User: How does the starting nanobody sit on its target, the DNA binding domain of Corynebacterium 6-O-methylguanine DNA methyltransferase?

Target: MSSPELADRVLAIVARIPRGQVMTYGEVGAEAGCGPRQVGRIMRECGSEVAWWRVVRADGSSALAERARPHWLADGLPMRGERVDLRSLGPESPE

Starting nanobody: QVQLVESGGGLVQAGGSLRLSCAVSGRTLAGAVVGWFRQAPGKEREFVATITWFLGRTLYADSVKGRFTISRDTAKNMVFLQMNSLKIEDTALYYCAVIRRGLSDSRGNPSTYAYWGQGTQVTVSS

Predicted complex (target, then binder):
């Protein structure tokens, strides 16, 4: 699969992430048919035009956390310290 | 509370077909991967199939390729497993499961899944 077609898929997936949600690099990779490292490379090269802050590491962290934090807060994302709290974005609370 | 509820199991003769359903109560998860697993008595739980929520990308265990089809209906929050050409070896308790957030690189490993249904029994007779 060529790099341009894969990049387009990755960016299209990221563009579909709703406000208030995130995906991990691995989750984007599962949708796109590639590994998390390839997702990371594509996001570094091409990700400025999409909501890049909605893609985070498996532990909710980001290499760009300082720049991402205003976006995370504006999105209403649950936080744990300097990370997005991925456990809070799971299923609804108990009945 | 989010729950996964399997249905559609039962007794079926070898060569027959059965369709399992998995209803997800609650919100659709961004980035979700839903899988079907099965466990026969005395054996480890084994991977059957997975599907990704947004684009519907599928993956199958070699033992079921060409016989089983996983699908999902995002509007109804449902995942299905169509099982054709059933064999006695397919007898098992079948579970649906949703992958743990942050564990993306091993969709075939049961330990990467955080939410599990109670299971539905499939029994294939000769």
């Amino acid at each position: 699969m060529s790099s341009p077609e894969l990049a387009d898929r990755v960016l299209a997936i990221v563009a579909r992430i709703p406000r208030g949600q995130v995906m991990t690099y691995g989750e984007v990779g599962a949708e796109a048919g590639c590994g998390p490292r390839q997702v990371g490379r594509i996001m570094r090269e091409c990700g400025s035009e999409v909501a890049w802050w909605r893609v985070v590491r498996a532990d909710g962290s980001s290499a760009l956390a300082e720049r991402a934090r205003p976006h995370w807060l504006a999105d209403g994302l649950p936080m744990r310290g300097e990370r997005v709290d991925l456990r809070s974005l799971g299923p609804e609370s108990p009945e | 509370q989010v729950q996964l509820v399997e249905s559609g199991g039962g007794l079926v003769q070898a060569g027959g077909s059965l369709r399992l359903s998995c209803a997800v109560s609650g919100r659709t998860l961004a980035g979700a991967v839903v899988g079907w697993f099965r466990q026969a008595p005395g054996k480890e739980r084994e991977f059957v199939a997975t599907i990704t929520w947004f684009l519907g990308r599928t993956l199958y265990a070699d033992s079921v390729k060409g016989r089983f089809t996983i699908s999902r209906d995002t509007a109804k929050n449902m995942v299905f497993l169509q099982m054709n050409s059933l064999k006695i070896e397919d007898t098992a308790l079948y579970y649906c499961a949703v992958i743990r957030r942050g564990l993306s690189d091993s969709r075939g490993n049961p330990s990467t899944y955080a939410y599990w249904g109670q299971g539905t029994q499939v029994t294939v007779s000769s």

Model: All structures and binding effects here are computed, not measured. Numbering runs sequentially along each chain.

CDR2 gathers around the target's helical Glu31, hydrogen bonding to it through Thr52 and the backbone of residues 53 to 55. In CDR3, Arg101 forms a salt bridge with target Glu27 and a hydrogen bond to the backbone of target Val22. The binder's Val2 and Tyr115 rest against Pro91 in a target loop. This design is our first template.

User: Binder Phe54, in CDR2, lies against target Arg16, Met23 and Glu31. What does mutating phenylalanine 54 to leucine do?

Model: Predicted binding is improved, and this variant becomes the template. Leu54 keeps Arg16 and the backbone bond to Glu31 while trading Met23 for target Ile13. A smaller, flexible hydrophobic side chain may fit this patch more easily than a ring.

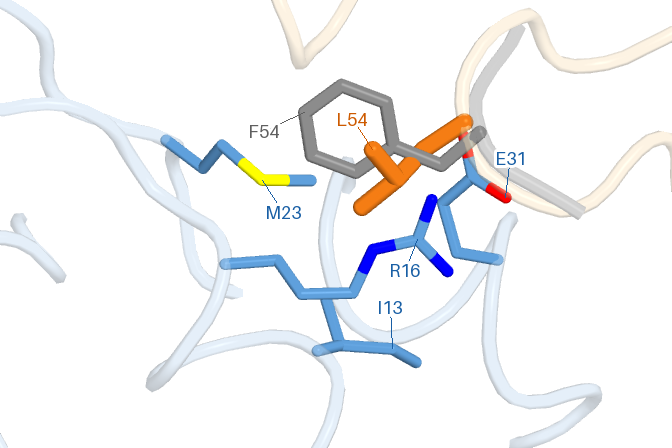
Phenylalanine 54 to leucine beside Ile13, Arg16, Met23 and Glu31, with the old side chain gray, the new one orange and target residues blue. The close-ups each come from a single predicted structure, whose polar contacts are dashed; some don't hold up in repeat predictions, and the text doesn't count them.

User: In CDR1, Gly31 grazes target Met23 and Glu27. What about glycine 31 to histidine?

Model: Predicted binding is reduced, so the template stays. The variant has no reliable pose, but a ring may crowd a spot where glycine needs almost no room.

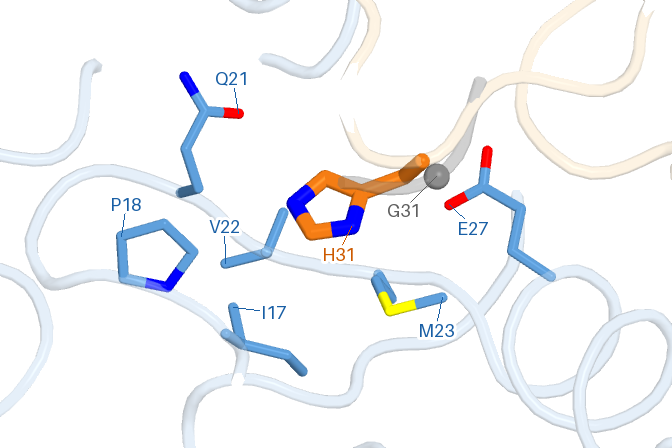
Glycine 31 to histidine near target Gln21, Val22, Met23 and Glu27.

User: Next come leucine 54 to isoleucine, arginine 57 to lysine and serine 104 to glycine. Leu54 meets target Ile13, Arg16 and Glu31, Arg57 in CDR2 meets target Ala32 and Gly33, and Ser104 in CDR3 meets target Glu27.

Model: Together they reduce predicted binding and are dropped. With three mutations and an uncertain pose, the cause is unclear.

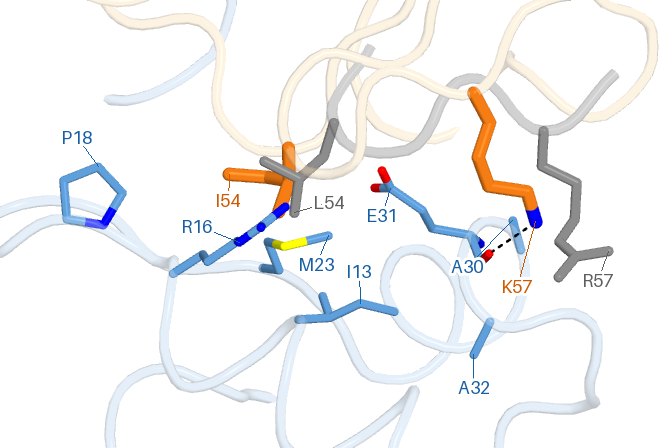
Leucine 54 to isoleucine and arginine 57 to lysine near target Ile13, Arg16, Glu31 and Ala32.

User: And glycine 31 to lysine, at that light contact with target Met23 and Glu27?

Model: Predicted binding is reduced, and glycine stays. No dependable pose emerges, although lysine could in principle pair with Glu27. Taken with histidine, this suggests little room here.

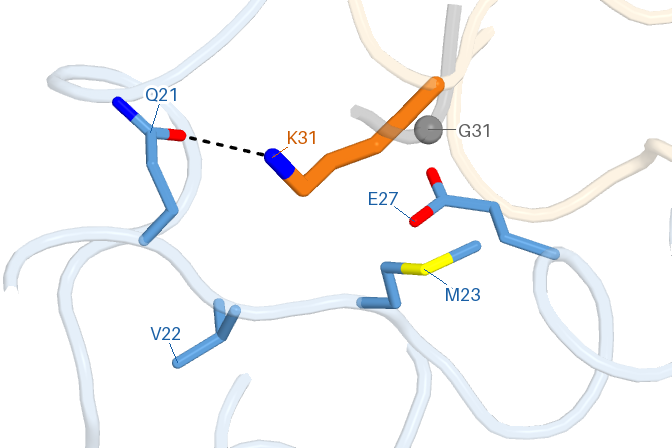
Glycine 31 to lysine near target Gln21, Val22, Met23 and Glu27.

User: What about arginine 57 to tyrosine, isoleucine 99 to phenylalanine, arginine 101 to lysine and serine 104 to threonine? On the target, Arg57 contacts Ala32 and Gly33, CDR3's Ile99 brushes Pro91, and Ser104 meets Glu27. Arg101 bonds to Glu27 and Val22 and lies along Gly90 and Pro91.

Model: Predicted binding is greatly reduced, and none is kept. The pose is unresolved. Lysine keeps the charge but may not span arginine's several partners, though any of the four could be responsible.

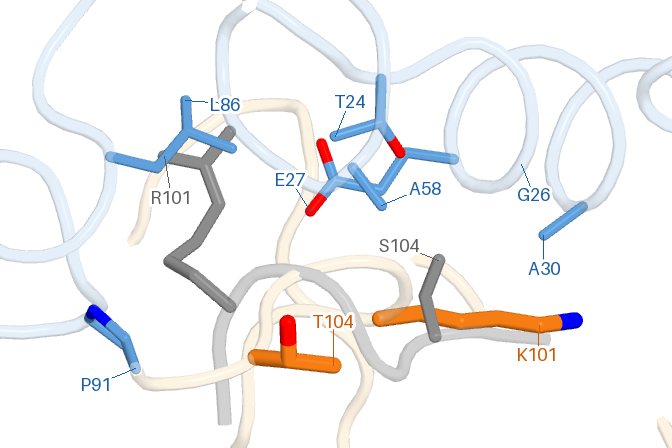
Arginine 101 to lysine and serine 104 to threonine, laid onto the template's pose near target Thr24, Glu27, Ala30 and Pro91.

User: Suppose leucine 54 to isoleucine and arginine 57 to lysine come with leucine 55 to alanine. Leu54 and Leu55 both touch target Ile13 and Glu31, while Arg57 leans on target Ala32 and Gly33.

Model: Predicted binding is essentially unchanged, so the template stands. Ile54 adds target Met23 and a backbone bond to target Arg16, Ala55 keeps leucine's partners, and Lys57 makes only glancing contact. The earlier loss may therefore reflect Gly104, or Ala55 may compensate here.

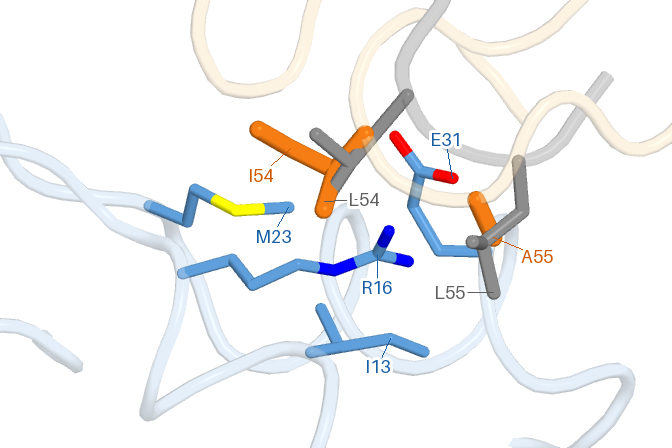
Leucine 54 to isoleucine and leucine 55 to alanine beside target Ile13, Arg16, Met23 and Glu31.

User: How about leucine 29 to asparagine, arginine 57 to isoleucine, isoleucine 99 to phenylalanine and glycine 102 to tryptophan? CDR1's Leu29 rests on target Leu89 and Gly90, and Arg57 on target Ala32 and Gly33. Ile99 skims target Pro91, and CDR3's Gly102 skims target Thr24, Glu27 and Ala58.

Model: A large reduction in predicted binding leaves the template in place. No trustworthy pose shows why, though two new aromatic rings could overcrowd CDR3.

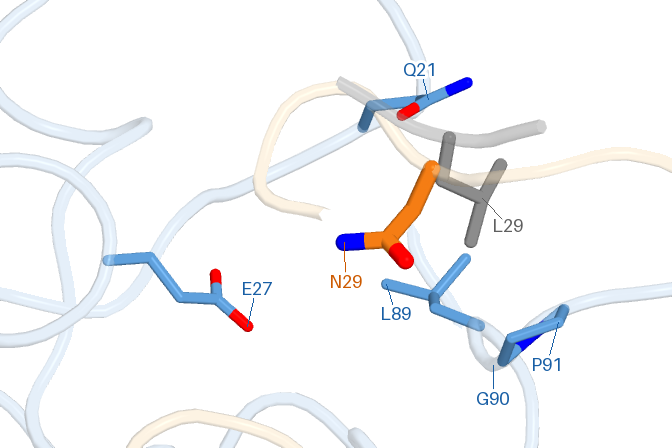
Leucine 29 to asparagine near target Gln21, Leu89, Gly90 and Pro91.

User: What if we mutate leucine 54 to aspartate and leucine 55 to glutamate? Both leucines contact target Ile13 and bond to target Glu31 through their backbones.

Model: Predicted binding is sharply reduced, and the pair is discarded. The pose is uncertain, but two acids would probably repel Glu31 and suit hydrophobic Ile13 poorly, even with target Arg16 nearby.

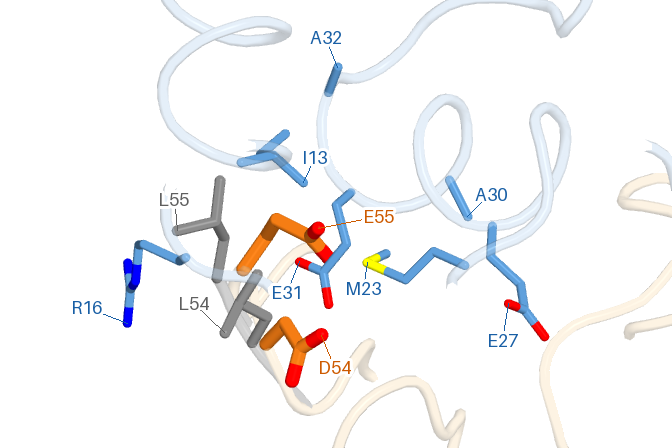
Leucine 54 to aspartate and leucine 55 to glutamate, laid onto the template's pose near target Ile13, Arg16 and Glu31.

User: And threonine 28 to valine with leucine 55 to alanine? Thr28 in CDR1 has no lasting target contact, while Leu55 touches target Ile13 and Glu31.

Model: This pair improves predicted binding and gives the new template. Val28 makes no steady contact either. Ala55 leaves Ile13 but holds Glu31, and Leu54 gains a backbone bond to target Arg16. Less bulk may let CDR2 settle, though Val28 could also contribute.

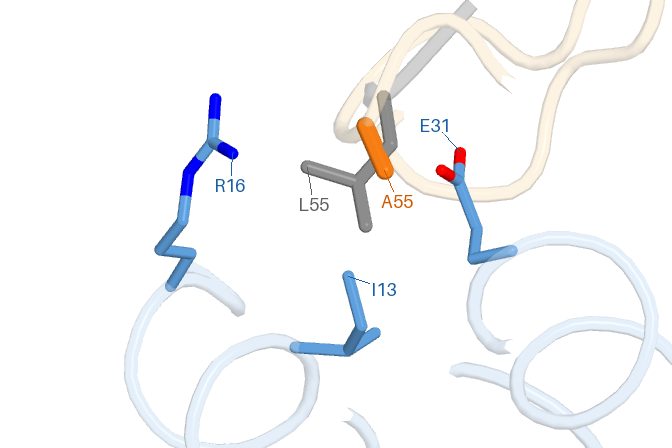
Leucine 55 to alanine beside target Ile13, Arg16 and Glu31.

User: Consider alanine 32 to valine, leucine 103 to aspartate and serine 104 to alanine. The binder's Ala32 in CDR1 grazes target Glu31, Leu103 in CDR3 has no steady partner, and Ser104 sits against target Glu27.

Model: Predicted binding is improved, and all three carry forward. Those positions keep much the same contacts, while Leu54 regains target Ile13. Ala104 suggests the serine hydroxyl is dispensable, but the contacts do little to explain the gain.

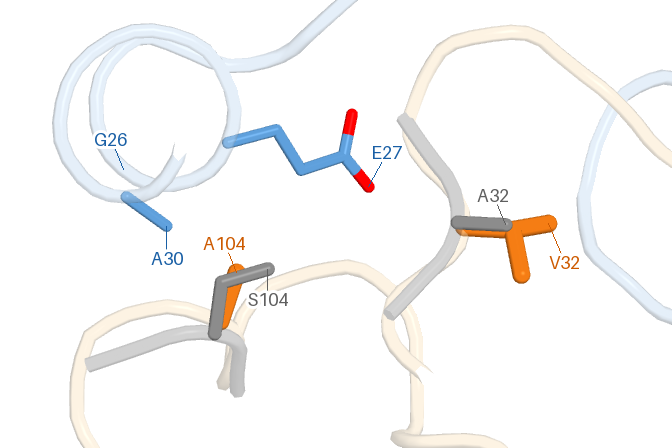
Serine 104 to alanine and alanine 32 to valine, with target Gly26, Glu27 and Ala30.

User: What about leucine 29 to serine, valine 33 to alanine, tryptophan 53 to arginine and isoleucine 99 to serine? Leu29 lies on target Gln21, Leu89 and Gly90, and CDR1's Val33 has no regular partner. Trp53's backbone bonds to target Glu31, and Ile99 brushes target Pro91.

Model: The four improve predicted binding and enter the template. Ser29 forms a backbone-to-backbone hydrogen bond with Pro91, Arg53 keeps the Glu31 bond, and Ala33 and Ser99 change little. Binder Gly102 gains a backbone bond to target Glu27, while Val2 leaves Pro91. Smaller side chains may let the backbones approach, but no single mutation can be credited.

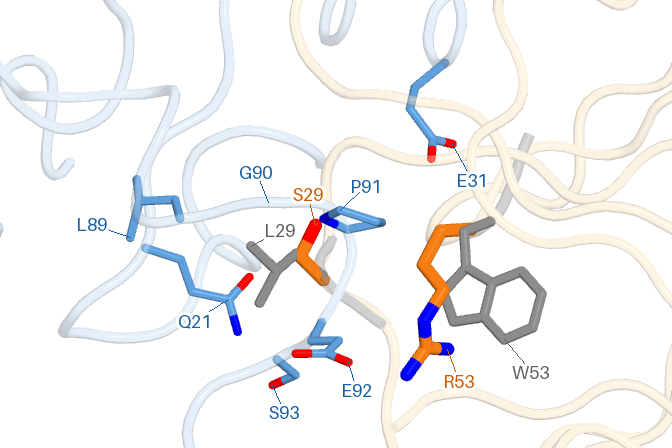
Leucine 29 to serine and tryptophan 53 to arginine, with target Gln21, Glu31, Leu89, Gly90 and Pro91.

User: And valine 34 to tyrosine in CDR1, with serine 111 to asparagine and threonine 112 to aspartate in CDR3? None consistently touches the target.

Model: Predicted binding is about the same, and the template is retained. The replacements also lack steady contacts, which probably explains the indifference.

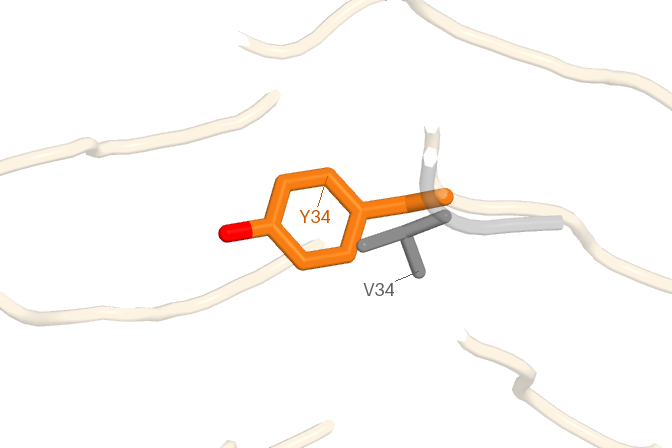
Valine 34 to tyrosine, with no target residue close enough to draw.

User: What if serine 111 to asparagine and threonine 112 to aspartate instead accompany glycine 108 to threonine, another CDR3 position without steady contact?

Model: Predicted binding is effectively unchanged, so these are left out. All three stay off the interface. Binder Asp103 gains hydrogen bonds to target Thr24 and Gly26, but Ala104 loses target Glu27, perhaps an even trade.

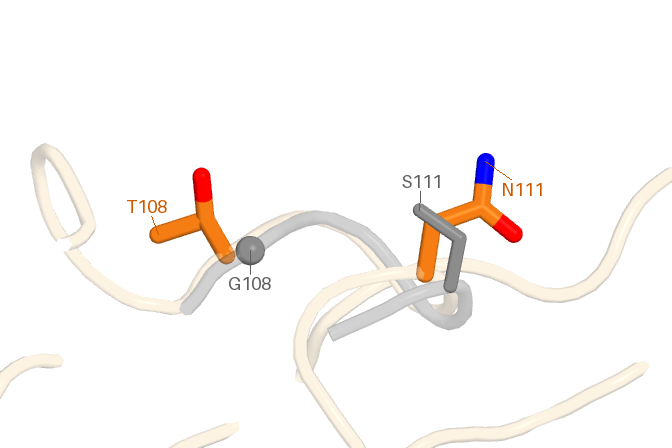
Glycine 108 to threonine and serine 111 to asparagine, with no target residue near enough to show.

User: How do leucine 54 to methionine, glycine 102 to aspartate and alanine 104 to threonine fare? Leu54 now contacts target Arg16, Met23 and Glu31, Gly102's backbone bonds to target Glu27, and Ala104 rests against that glutamate.

Model: They leave predicted binding about level, and the template holds. Met54 keeps leucine's contacts and adds target Ile13. Asp102's backbone bonds to target Thr24 instead, and Thr104 only skims Glu27. Gains and losses may cancel.

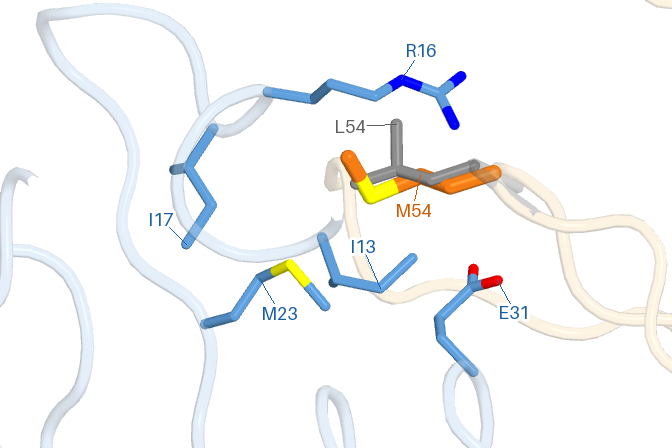
Leucine 54 to methionine among target Ile13, Arg16, Met23 and Glu31.

User: Take arginine 101 to tyrosine, alanine 104 to proline and alanine 114 to valine. Arg101 bonds to target Glu27 and Val22, Ala104 touches Glu27, and CDR3's Ala114 grazes target Pro91.

Model: Predicted binding is strongly reduced, so none is adopted. Tyr101 keeps the Val22 bond and reaches target Leu86 and Leu89, Pro104 lies on target Gly26, Glu27 and Ala30, and Val114 meets Pro91. However, the salt bridge is gone. That is a plausible cause, though proline may also strain the loop.

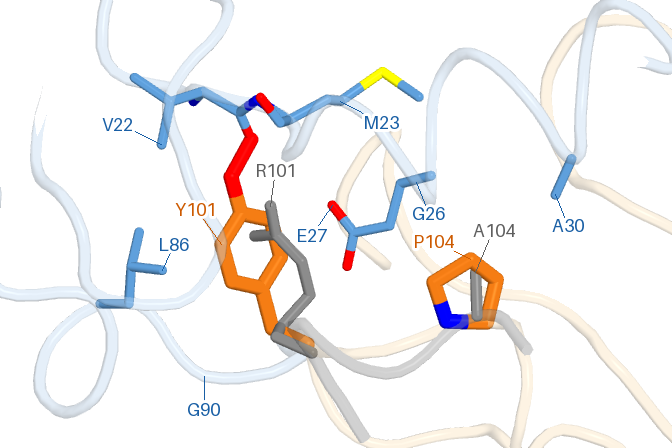
Arginine 101 to tyrosine and alanine 104 to proline near target Val22, Gly26, Glu27, Ala30 and Leu86.

User: What about valine 32 to tyrosine with threonine 52 to alanine? Val32 now rests on target Pro91, and Thr52 hydrogen bonds to target Glu31.

Model: Predicted binding is much reduced, and the template stays. No convincing pose is available. Alanine lacks threonine's bonding hydroxyl and tyrosine may be too large, so either could matter.

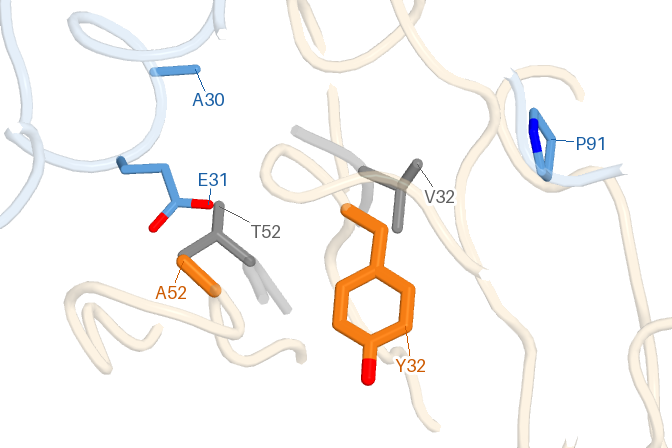
Threonine 52 to alanine and valine 32 to tyrosine near target Ala30, Glu31 and Pro91.

User: And valine 32 to leucine alone, at that contact with target Pro91?

Model: Predicted binding is greatly reduced, and valine stays. Leu32 still touches Pro91, and binder Val2 and Arg101 even gain contacts, so the contacts do not explain the loss. Together with the tyrosine variant, it hints at a size limit.

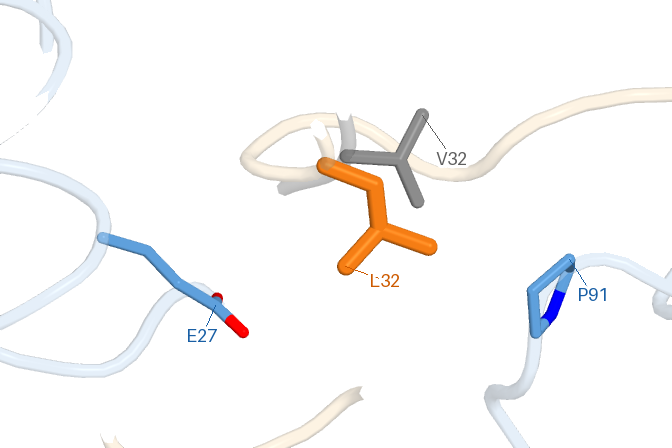
Valine 32 to leucine near target Glu27 and Pro91.

User: Which design is best overall, and what does this target want?

Model: The best is the template completed by Ser29, Ala33, Arg53 and Ser99, which also carries Val28, Val32, Leu54, Ala55, Asp103 and Ala104. Its predicted binding is greatly improved over the start, and its modelled interface is confident.

Final nanobody: QVQLVESGGGLVQAGGSLRLSCAVSGRVSAGVAVGWFRQAPGKEREFVATITRLAGRTLYADSVKGRFTISRDTAKNMVFLQMNSLKIEDTALYYCAVSRRGDADSRGNPSTYAYWGQGTQVTVSS

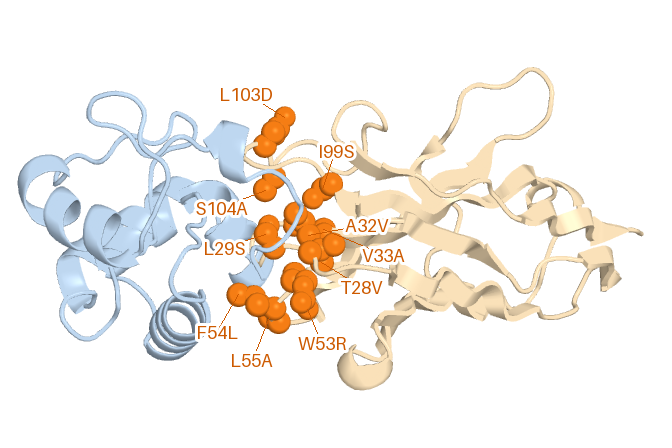
The final complex, with the target pale blue, the binder pale orange and side chains that differ from the start as orange spheres.

Model: The predictions favor three anchors. Target Glu31 takes hydrogen bonds from binder Thr52 and the backbone of 53 to 55, with a flexible hydrophobic residue such as leucine at 54 and alanine sufficient at 55. Target Glu27 pairs with Arg101, supported by Gly102's backbone and a small Ala104. The target's loop from Pro91 to Ser93 meets the binder's CDR1 backbone at Arg27 and Ser29, along with Val32 and Tyr115.

They disfavor large side chains at binder position 31, anything bigger than valine at 32, and a pair of acids at 54 and 55. Keeping Thr52 and Arg101 also looks prudent, although their replacements appear only alongside other mutations.